Scientist: What is the target, and where does the binder sit?

Colleague: It is a macro domain-containing protein from Brachyspira, possibly just one domain of it. An 87-residue helical minibinder lies against a site made mostly of loops. All structures and binding effects here are computed, not measured, and may be mistaken.

Scientist: The target sequence is: MRVSAKHIDKLEDDEVFVFGSNTEGMHAGGAARMAMNWGAIYGKAFGLQGKTFAIPTVDYTRSGKMSIDEIKKYVDEFLDFTIKNKDKKFLVTEIGCGIAGFKVSEIAPLFRKALEYSNVYLPERFINYLKDNY

The starting binder is: MTLLERVEEISKETGISKRSIYFVVEALIHEVSEATGIKDVDKLKKIVAENAEELKELAEELQKNPDNKEILDGITKKIAKKVAEAN

Predicted complex (target, then binder):
């Protein structure tokens, strides 16, 4: 089973740290701040940047939360990217489940297709949810 | 007042760009979340908006010390602890 570790201190040459970002790409806290150590780009809210891949889950400029449908669009683009980049291993964090305030039950379903992907590693909680509910 | 309105107000008062203020918003929100255990961005936005003077203070410190991450981190944590204790 492809499980992404809870604590990622180091990235191998072929590994990509996949993290939740804000829509401005500020990368000033949480996993986004850690991603700056591996080449995340200030001001870039989505996509491959250095050895990292950003998926927006927070928008500080609006009232309320981003919708699951908005996040799904970014996750779908991410998953398409992983299919086209089989030489890389994508280590997915629990995006949206920190300050964004989404439950695993709301986010994990967006990654269901990735269970079939040979180069996508999911958090244990996402895998357990998907196995228990699908 | 919304966080957006507070950011606009601080930007006009200080001349600091909204982009720089949003940088400190992200930093402060994460530290307040750590200090309070709150994991809800909607609630965290409201808390930061209600503590606009602390947000303004942090934004001004960023302008004074843009290259010293250790000082900014220390100030952010101190301000977040103060905000957490008030809420």
């Amino acid at each position: 089973m492809r499980v992404s570790a809870k604590h990622i201190d180091k990235l191998e040459d072929d590994e990509v740290f996949v993290f939740g970002s804000n829509t401005e790409g500020m990368h000033a806290g949480g996993a986004a701040r850690m991603a700056m150590n591996w080449g995340a780009i200030y001001g870039k809210a989505f996509g491959l940047q250095g050895k990292t891949f950003a998926i927006p889950t927070v928008d500080y400029t609006r009232s309320g939360k981003m919708s699951i449908d908005e996040i799904k669009k970014y996750v779908d683009e991410f998953l398409d990217f992983t299919i086209k980049n089989k030489d890389k291993k994508f280590l997915v964090t629990e995006i949206g489940c920190g300050i964004a305030g989404f439950k695993v039950s709301e986010i994990a379903p967006l990654f269901r297709k990735a269970l079939e992907y040979s180069n996508v590693y999911l958090p244990e909680r996402f895998i357990n949810y998907l196995k228990d509910n699908y | 007042m919304t966080l957006l309105e507070r950011v606009e107000e601080i930007s006009k008062e200080t001349g600091i760009s909204k982009r720089s203020i949003y940088f400190v918003v992200e930093a402060l929100i994460h530290e307040v979340s750590e200090a309070t255990g709150i994991k809800d961005v909607d609630k965290l936005k409201k808390i930061v908006a209600e503590n606009a003077e602390e947000l303004k203070e942090l934004a001004e410190e960023l302008q004074k010390n843009p290259d010293n991450k250790e000082i900014l981190d220390g100030i952010t944590k101190k301000i977040a602890k103060k905000v957490a204790e008030a809420n």

Residues are the binder's unless we assign them to the target. The first trial is E26D/L44K. E26 hydrogen-bonds to target N22, Y60 and the backbone of target H27, A28 and G29, while L44 rests on target I99. Does the variant gain or lose affinity?

Colleague: It is predicted to lose a great deal, and no reliable bound arrangement emerges. A shorter acid or a charge beside a hydrophobic partner could be responsible. The starting design remains the current lead.

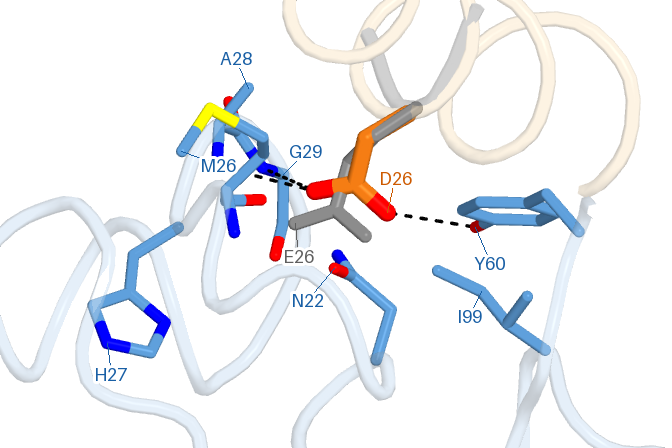
E26D is shown with the old side chain gray, the new one orange, and target residues including N22 and Y60 blue. These views use one predicted model apiece and draw its polar contacts as dashes; the text follows the consensus of the predictions, so the two can differ.

Scientist: L4 grazes target T61, E26 has those hydrogen bonds, and K39 touches target G98. With L4Q/E26W/K39L, would the binder hold on more firmly?

Colleague: No, less firmly, by prediction. Q4 has no lasting contact, and L39 still meets target G98. W26 lies against target V58, Y60 and I99, which probably fails to compensate for the lost hydrogen bonds.

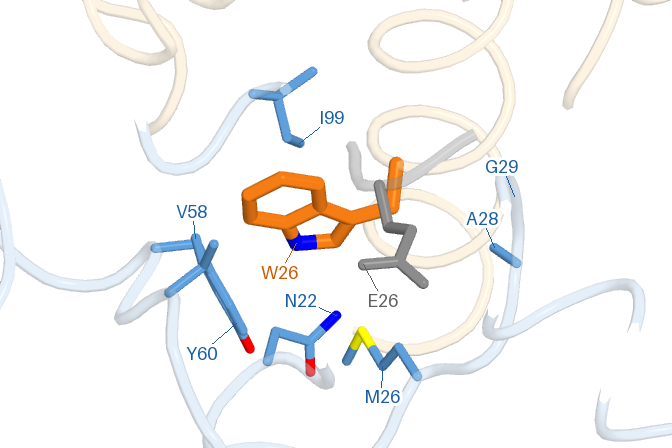
E26W is shown near target V58, Y60 and I99.

Scientist: F23 sits against target M26, A28 and Y42, K39 meets target G98, and Q63 has no regular partner. Should I expect F23Y/K39D/Q63A to boost binding?

Colleague: Yes, a boost is predicted, making this the current lead. All three positions keep their contacts or lack of them, and E26 loses its bond to target H27, so the contacts don't explain the gain.

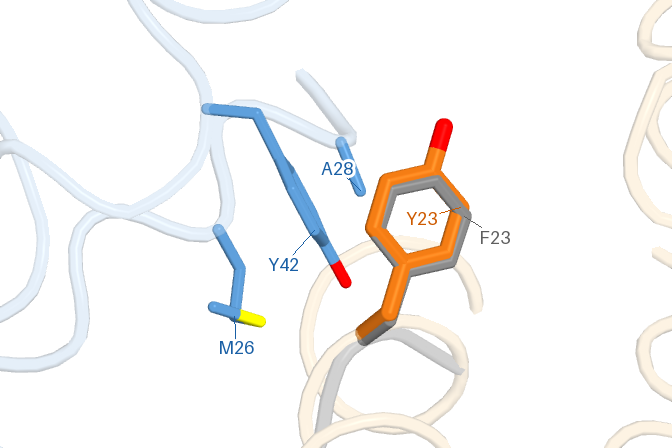
F23Y is shown beside target M26, A28 and Y42.

Scientist: A27 brushes target A28, and H30 rests on target G29, G30 and I99. What verdict would you give A27I/H30R?

Colleague: Very unfavourable; predicted binding falls sharply. I27 adds no contact, and R30 leaves target G30. The backbone bond from D40 to target I99 and the salt bridge from D73 to target R33 also vanish. Bulkier residues may fit poorly against these glycines.

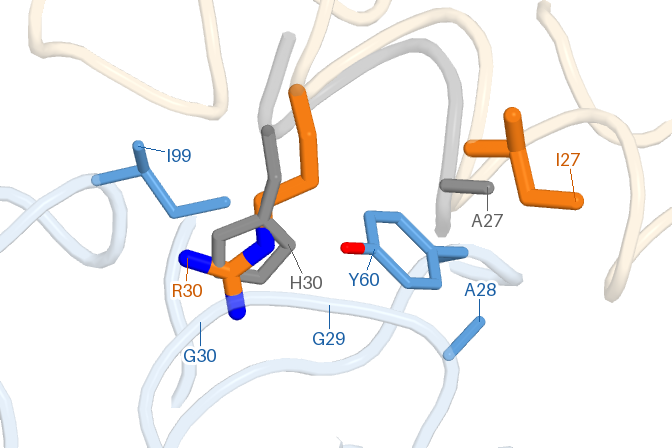
H30R and A27I are shown near target A28, G29, G30 and I99.

Scientist: Suppose Y23E/D42P/K45R were introduced. Y23 covers target M26, A28 and Y42, D42 bonds to the backbone of target G64, and K45 to that of target D59, R62 and G64. What would happen?

Colleague: Binding is expected to weaken greatly, with no dependable pose. Losing an aromatic face, putting proline in helix 3 or reshaping the lysine's charged tip could each contribute.

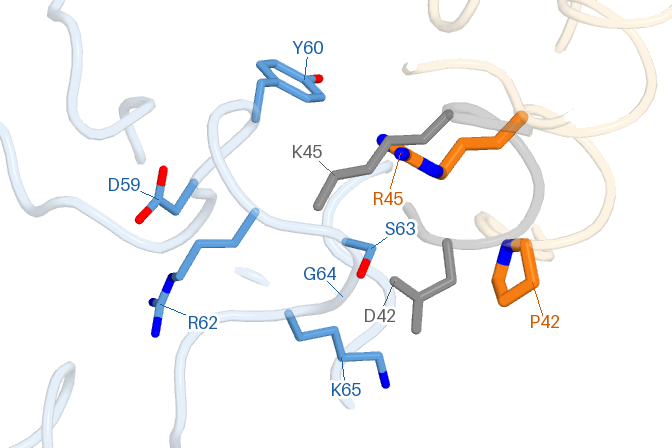
K45R and D42P are shown near target D59, Y60, R62 and G64.

Scientist: D39 touches target G98, and K45, besides its backbone bonds, leans on target Y60. Would D39K/K45L raise or lower binding relative to the current lead?

Colleague: Lower it, the prediction says. Both new residues keep those packing partners, but leucine's side chain cannot form the hydrogen bonds. That is a plausible cost, though the charge reversal at 39 may matter too.

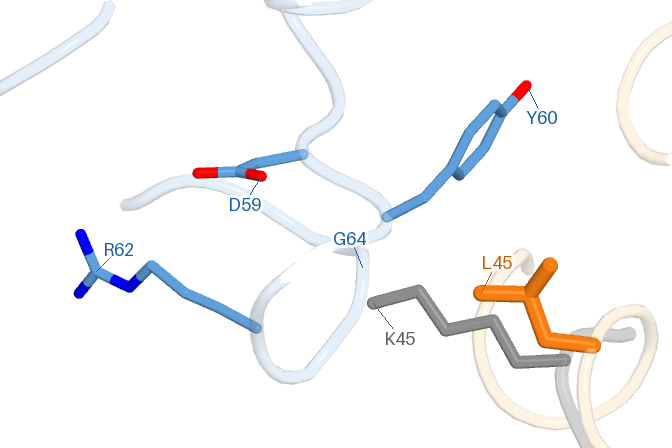
K45L is shown beside target D59, Y60, R62 and G64.

Scientist: E26 bonds to target N22, Y60 and A28, D40 to target I99, and D42 to target G64. Does E26L/D40L/D42T gain or lose affinity?

Colleague: Predicted affinity drops steeply, and the binder cannot be placed with confidence. Leucine at 26 would leave polar target groups without a partner, although any of the three replacements could share the blame.

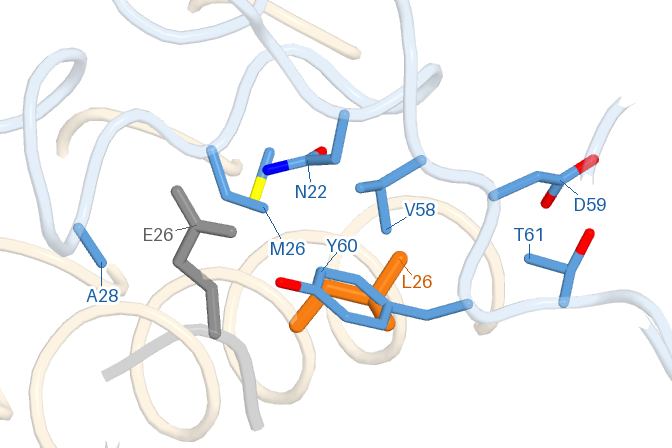
E26L is laid onto the earlier pose near target N22, A28 and Y60.

Scientist: V25 rests on target Y60, and D40 pairs backbone to backbone with target I99. Would V25I/D40L give a firmer hold?

Colleague: No, a far weaker one is predicted, with an uncertain pose. D40L features in both this trial and the previous one, so aspartate may help shape its loop, but isoleucine could also crowd target Y60.

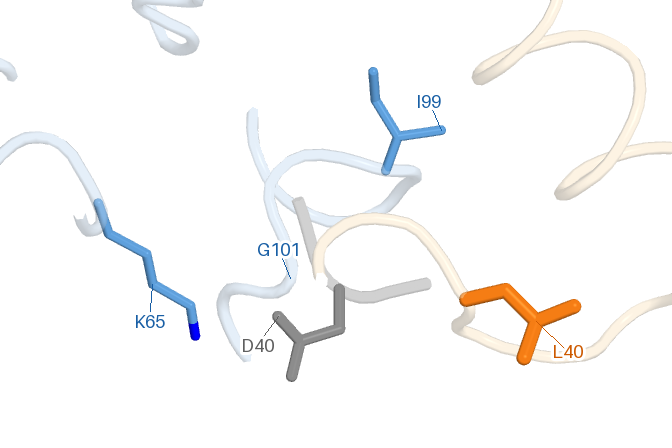
D40L is laid onto the earlier pose near target K65, I99 and G101.

Scientist: E26 has its hydrogen-bond network, and D73 forms a salt bridge with target R33. Should I expect a boost from E26R/D73E?

Colleague: No, expect a severe decline, with no trustworthy placement. Arginine is the likelier cause, since it puts a long, positive donor where an acid accepts hydrogen bonds.

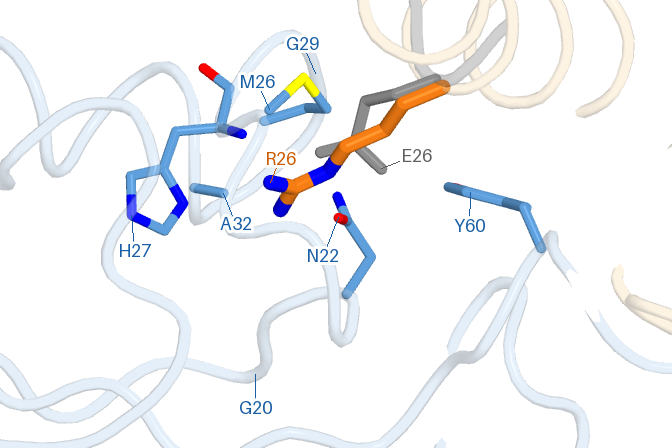
E26R is laid onto the earlier pose near target N22, G29 and Y60.

Scientist: R19 touches target M26, and K45 bonds to the backbone of target D59, R62 and G64. What is your verdict on R19K/K45H?

Colleague: Strongly unfavourable; computed binding goes far down. K19 still meets target M26, but H45 only skims target Y60 and R62, and E26 loses its bond to target Y60. Histidine may lack the reach to engage that loop.

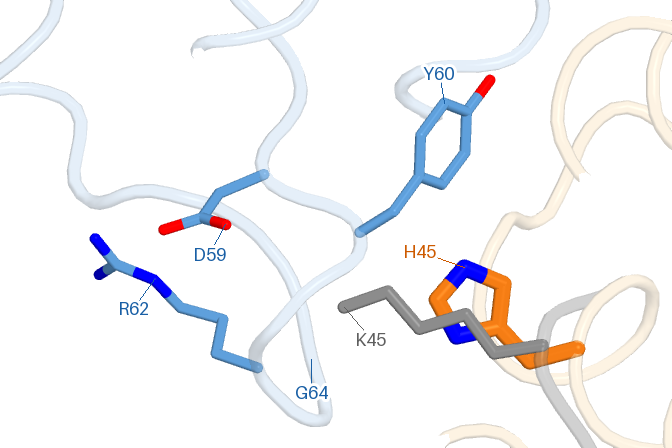
K45H is shown beside target D59, Y60, R62 and G64.

Scientist: L3 grazes target Y60, and D73 pairs with target R33. What would happen with L3H/D73E?

Colleague: Binding would probably weaken, going by the prediction. E73 keeps the salt bridge and H3 brushes target I99, but the binder shifts, taking V25 and I29 off target Y60. That lost packing may outweigh the contacts gained elsewhere.

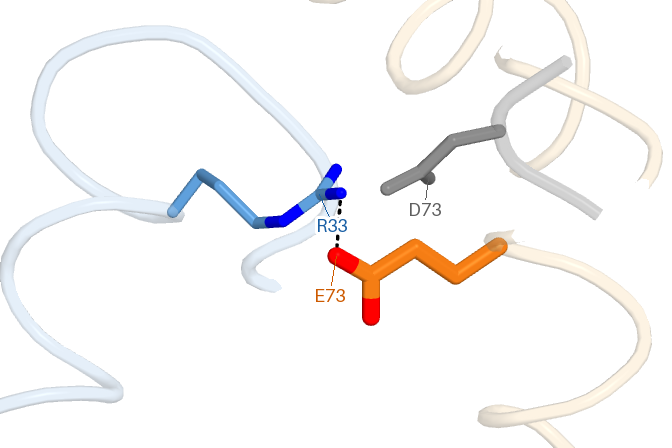
D73E is shown with target R33.

Scientist: K45 has its backbone bonds and leans on target Y60, while K77 has no steady partner. Would K45M/K77E raise or lower binding?

Colleague: It is predicted to raise it, and becomes the current lead. M45 lies against target Y60 and G64, and V41 gains target G64, K65 and I99. Long, flexible methionine may replace hydrogen bonds with packing in a way leucine and histidine cannot. E77 makes no lasting contact, but its contribution cannot be excluded.

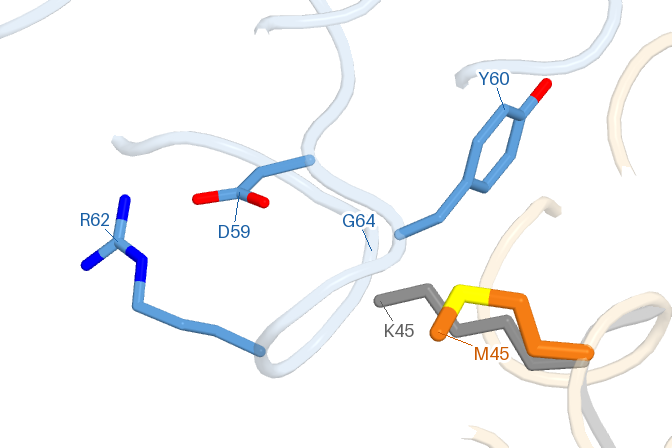
K45M is shown beside target Y60 and G64.

Scientist: D39 meets target G98, and L44 meets target I99. Does D39Y/L44V gain or lose affinity?

Colleague: It loses predicted affinity. Both contacts survive, but V25 leaves target Y60 and H30 loses a bond to the backbone of target G30. The effect seems indirect.

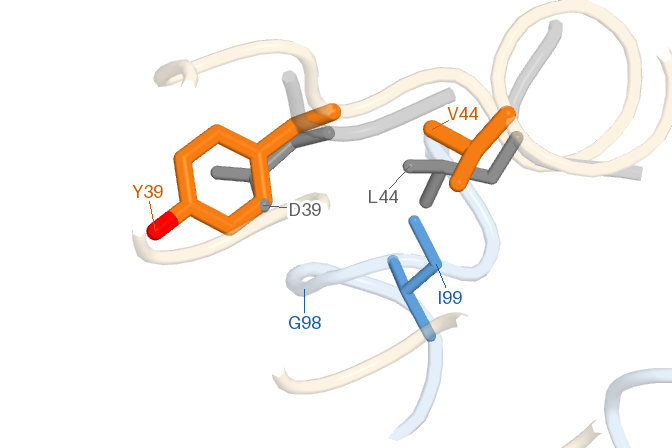
D39Y and L44V are shown with target G98 and I99.

Scientist: V24 has no regular target contact, while E26 bonds to target N22 and Y60 and touches target M26 and A28. Would V24P/E26D hold more firmly?

Colleague: Yes, more firmly as modelled, so it becomes the current lead. D26 keeps both bonds and adds the backbone of target A28 and G29. R19 gains a salt bridge with target E24 and bonds to the backbone of target E24 and G43. Proline may adjust helix 2 to suit the shorter acid. The first trial's loss could therefore reflect L44K or different surroundings.

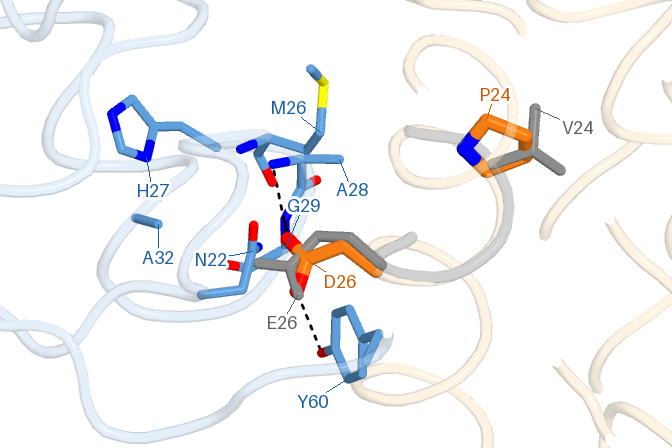
E26D and V24P are shown near target N22, A28, G29 and Y60.

Scientist: D39 and L44 still touch target G98 and I99, respectively. What verdict does D39L/L44M get?

Colleague: Neutral; predicted binding is about flat, and the current lead stays. L39 keeps its contact, M44 has no steady one, and D67 loses a salt bridge with target R33. Direct packing from position 44 appears dispensable.

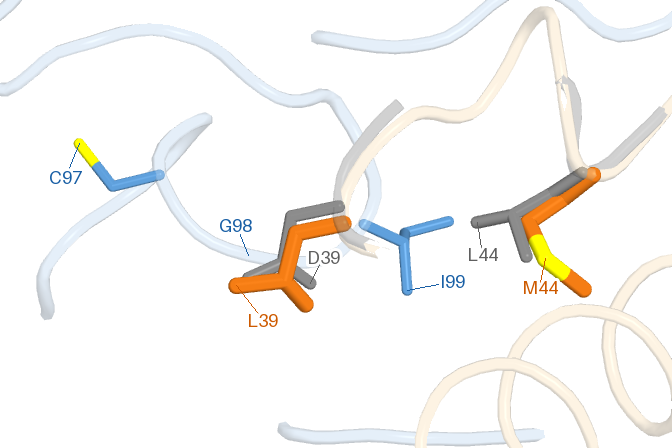
D39L and L44M are shown near target C97, G98 and I99.

Scientist: Y23 now bonds to target R33 as well as covering target M26, A28 and Y42, and L44 rests on target I99. Suppose Y23F/L44Y were introduced?

Colleague: Modelled binding would weaken drastically, leaving no convincing pose. Phenylalanine lacks the hydroxyl for that bond, and tyrosine may be too bulky at 44.

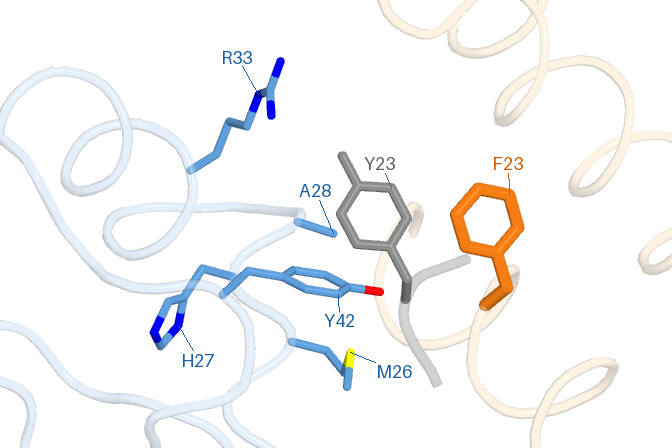
Y23F is laid onto the earlier pose near target M26, R33 and Y42.

Scientist: With Y23 making those same contacts and V25 against target Y60, would Y23F/V25L raise or lower binding?

Colleague: Lower it greatly, by prediction. F23 meets target M26, A28 and Y60, L25 moves to target I99, and R19 loses its backbone bonds. The missing hydroxyl and extra bulk at 25 may both unseat the helix.

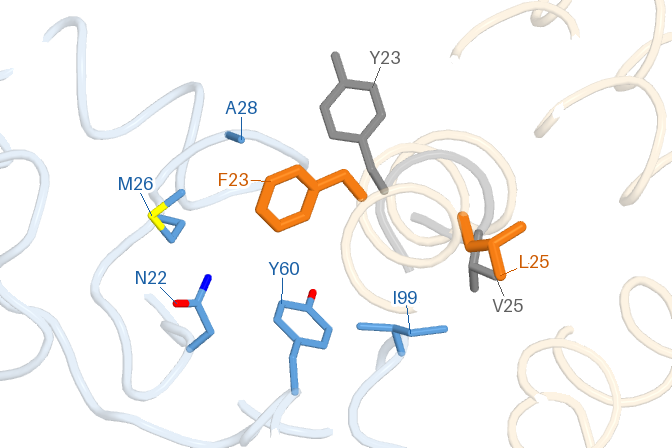
Y23F and V25L are shown near target M26, Y60 and I99, with the old binder laid onto the new pose.

Scientist: D26 bonds to target N22, Y60, A28 and G29, while D42 skims target S63, G64 and K65. Should I expect D26E/D42I to boost binding?

Colleague: No, expect a decline. I42 settles against target G64 and K65, but E26 loses the backbone bonds to target A28 and G29, and D40 loses its bond to target I99. Aspartate may fit better here, though D42I clouds the comparison.

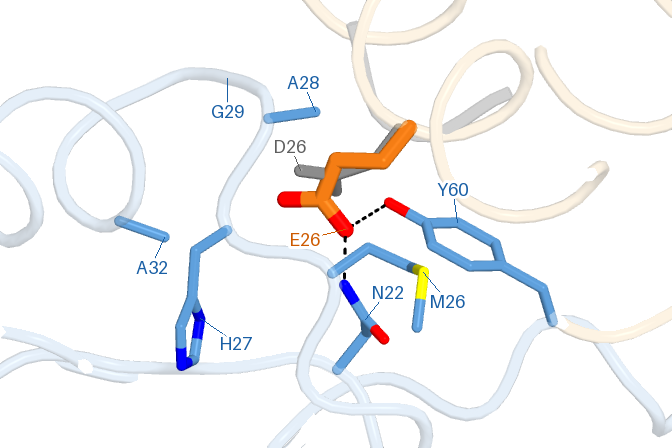
D26E is shown near target N22, A28, G29 and Y60.

Scientist: D39 touches target G98, D42 skims the loop around target G64, and L44 meets target I99. Does D39H/D42H/L44I gain or lose affinity?

Colleague: Neither; predicted affinity is roughly conserved, and the current lead stays. H39 only brushes target G98, I99 and G101, and I44 has no steady contact. A new bond from H42 to the backbone of target S63 may offset the losses.

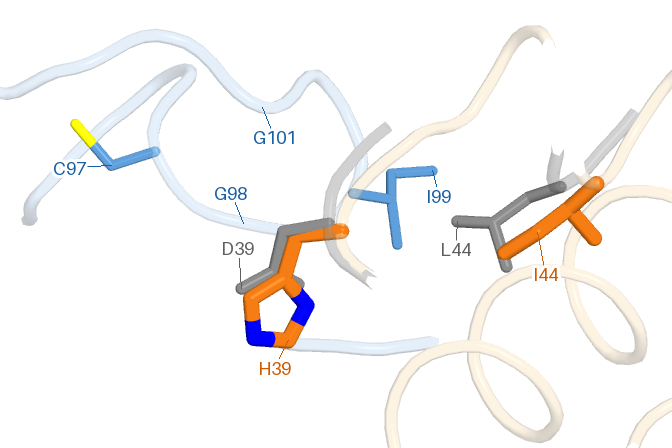
D39H and L44I are shown near target G98, I99 and G101.

Scientist: Which design is best overall?

Colleague: The one carrying F23Y/K39D/Q63A, K45M/K77E and V24P/E26D. It is predicted to bind far better than the start, with a confidently modelled interface. Its sequence is: MTLLERVEEISKETGISKRSIYYPVDALIHEVSEATGIDDVDKLMKIVAENAEELKELAEELAKNPDNKEILDGITEKIAKKVAEAN

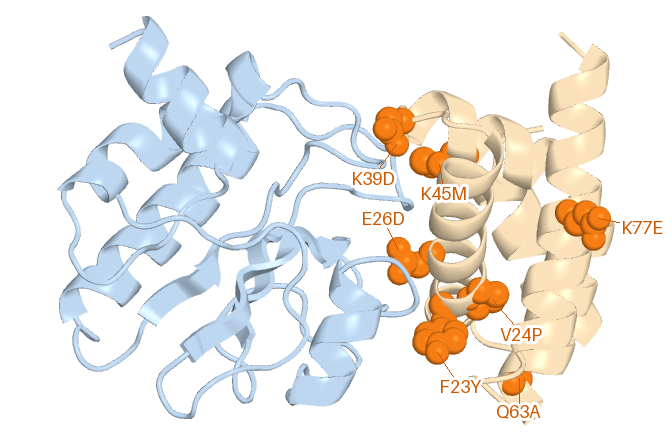
The final complex shows the target pale blue, the binder pale orange, and side chains differing from the start as orange spheres.

Scientist: What does this target want from a binder?

Colleague: The predictions favour an acid at 26, aspartate in the best design alongside P24, bonding to target N22, Y60 and nearby backbone. Around it, Y22, V25, I29, V41 and M45 enclose target Y60. They favour tyrosine at 23, which both packs and reaches target R33, and a long, unbranched side chain at 45. R19 pairs with target E24, H30 lies over target G29 and G30, and the backbones of D40 and V41 bond to target I99.

Positions 39 and 42 tolerate some variety, and 44 accepts leucine, isoleucine or methionine. The predictions disfavour variants that remove the acid at 26, put leucine at 40, or enlarge 25, 27 or 30. Because every trial combines replacements, each single-position preference remains an inference.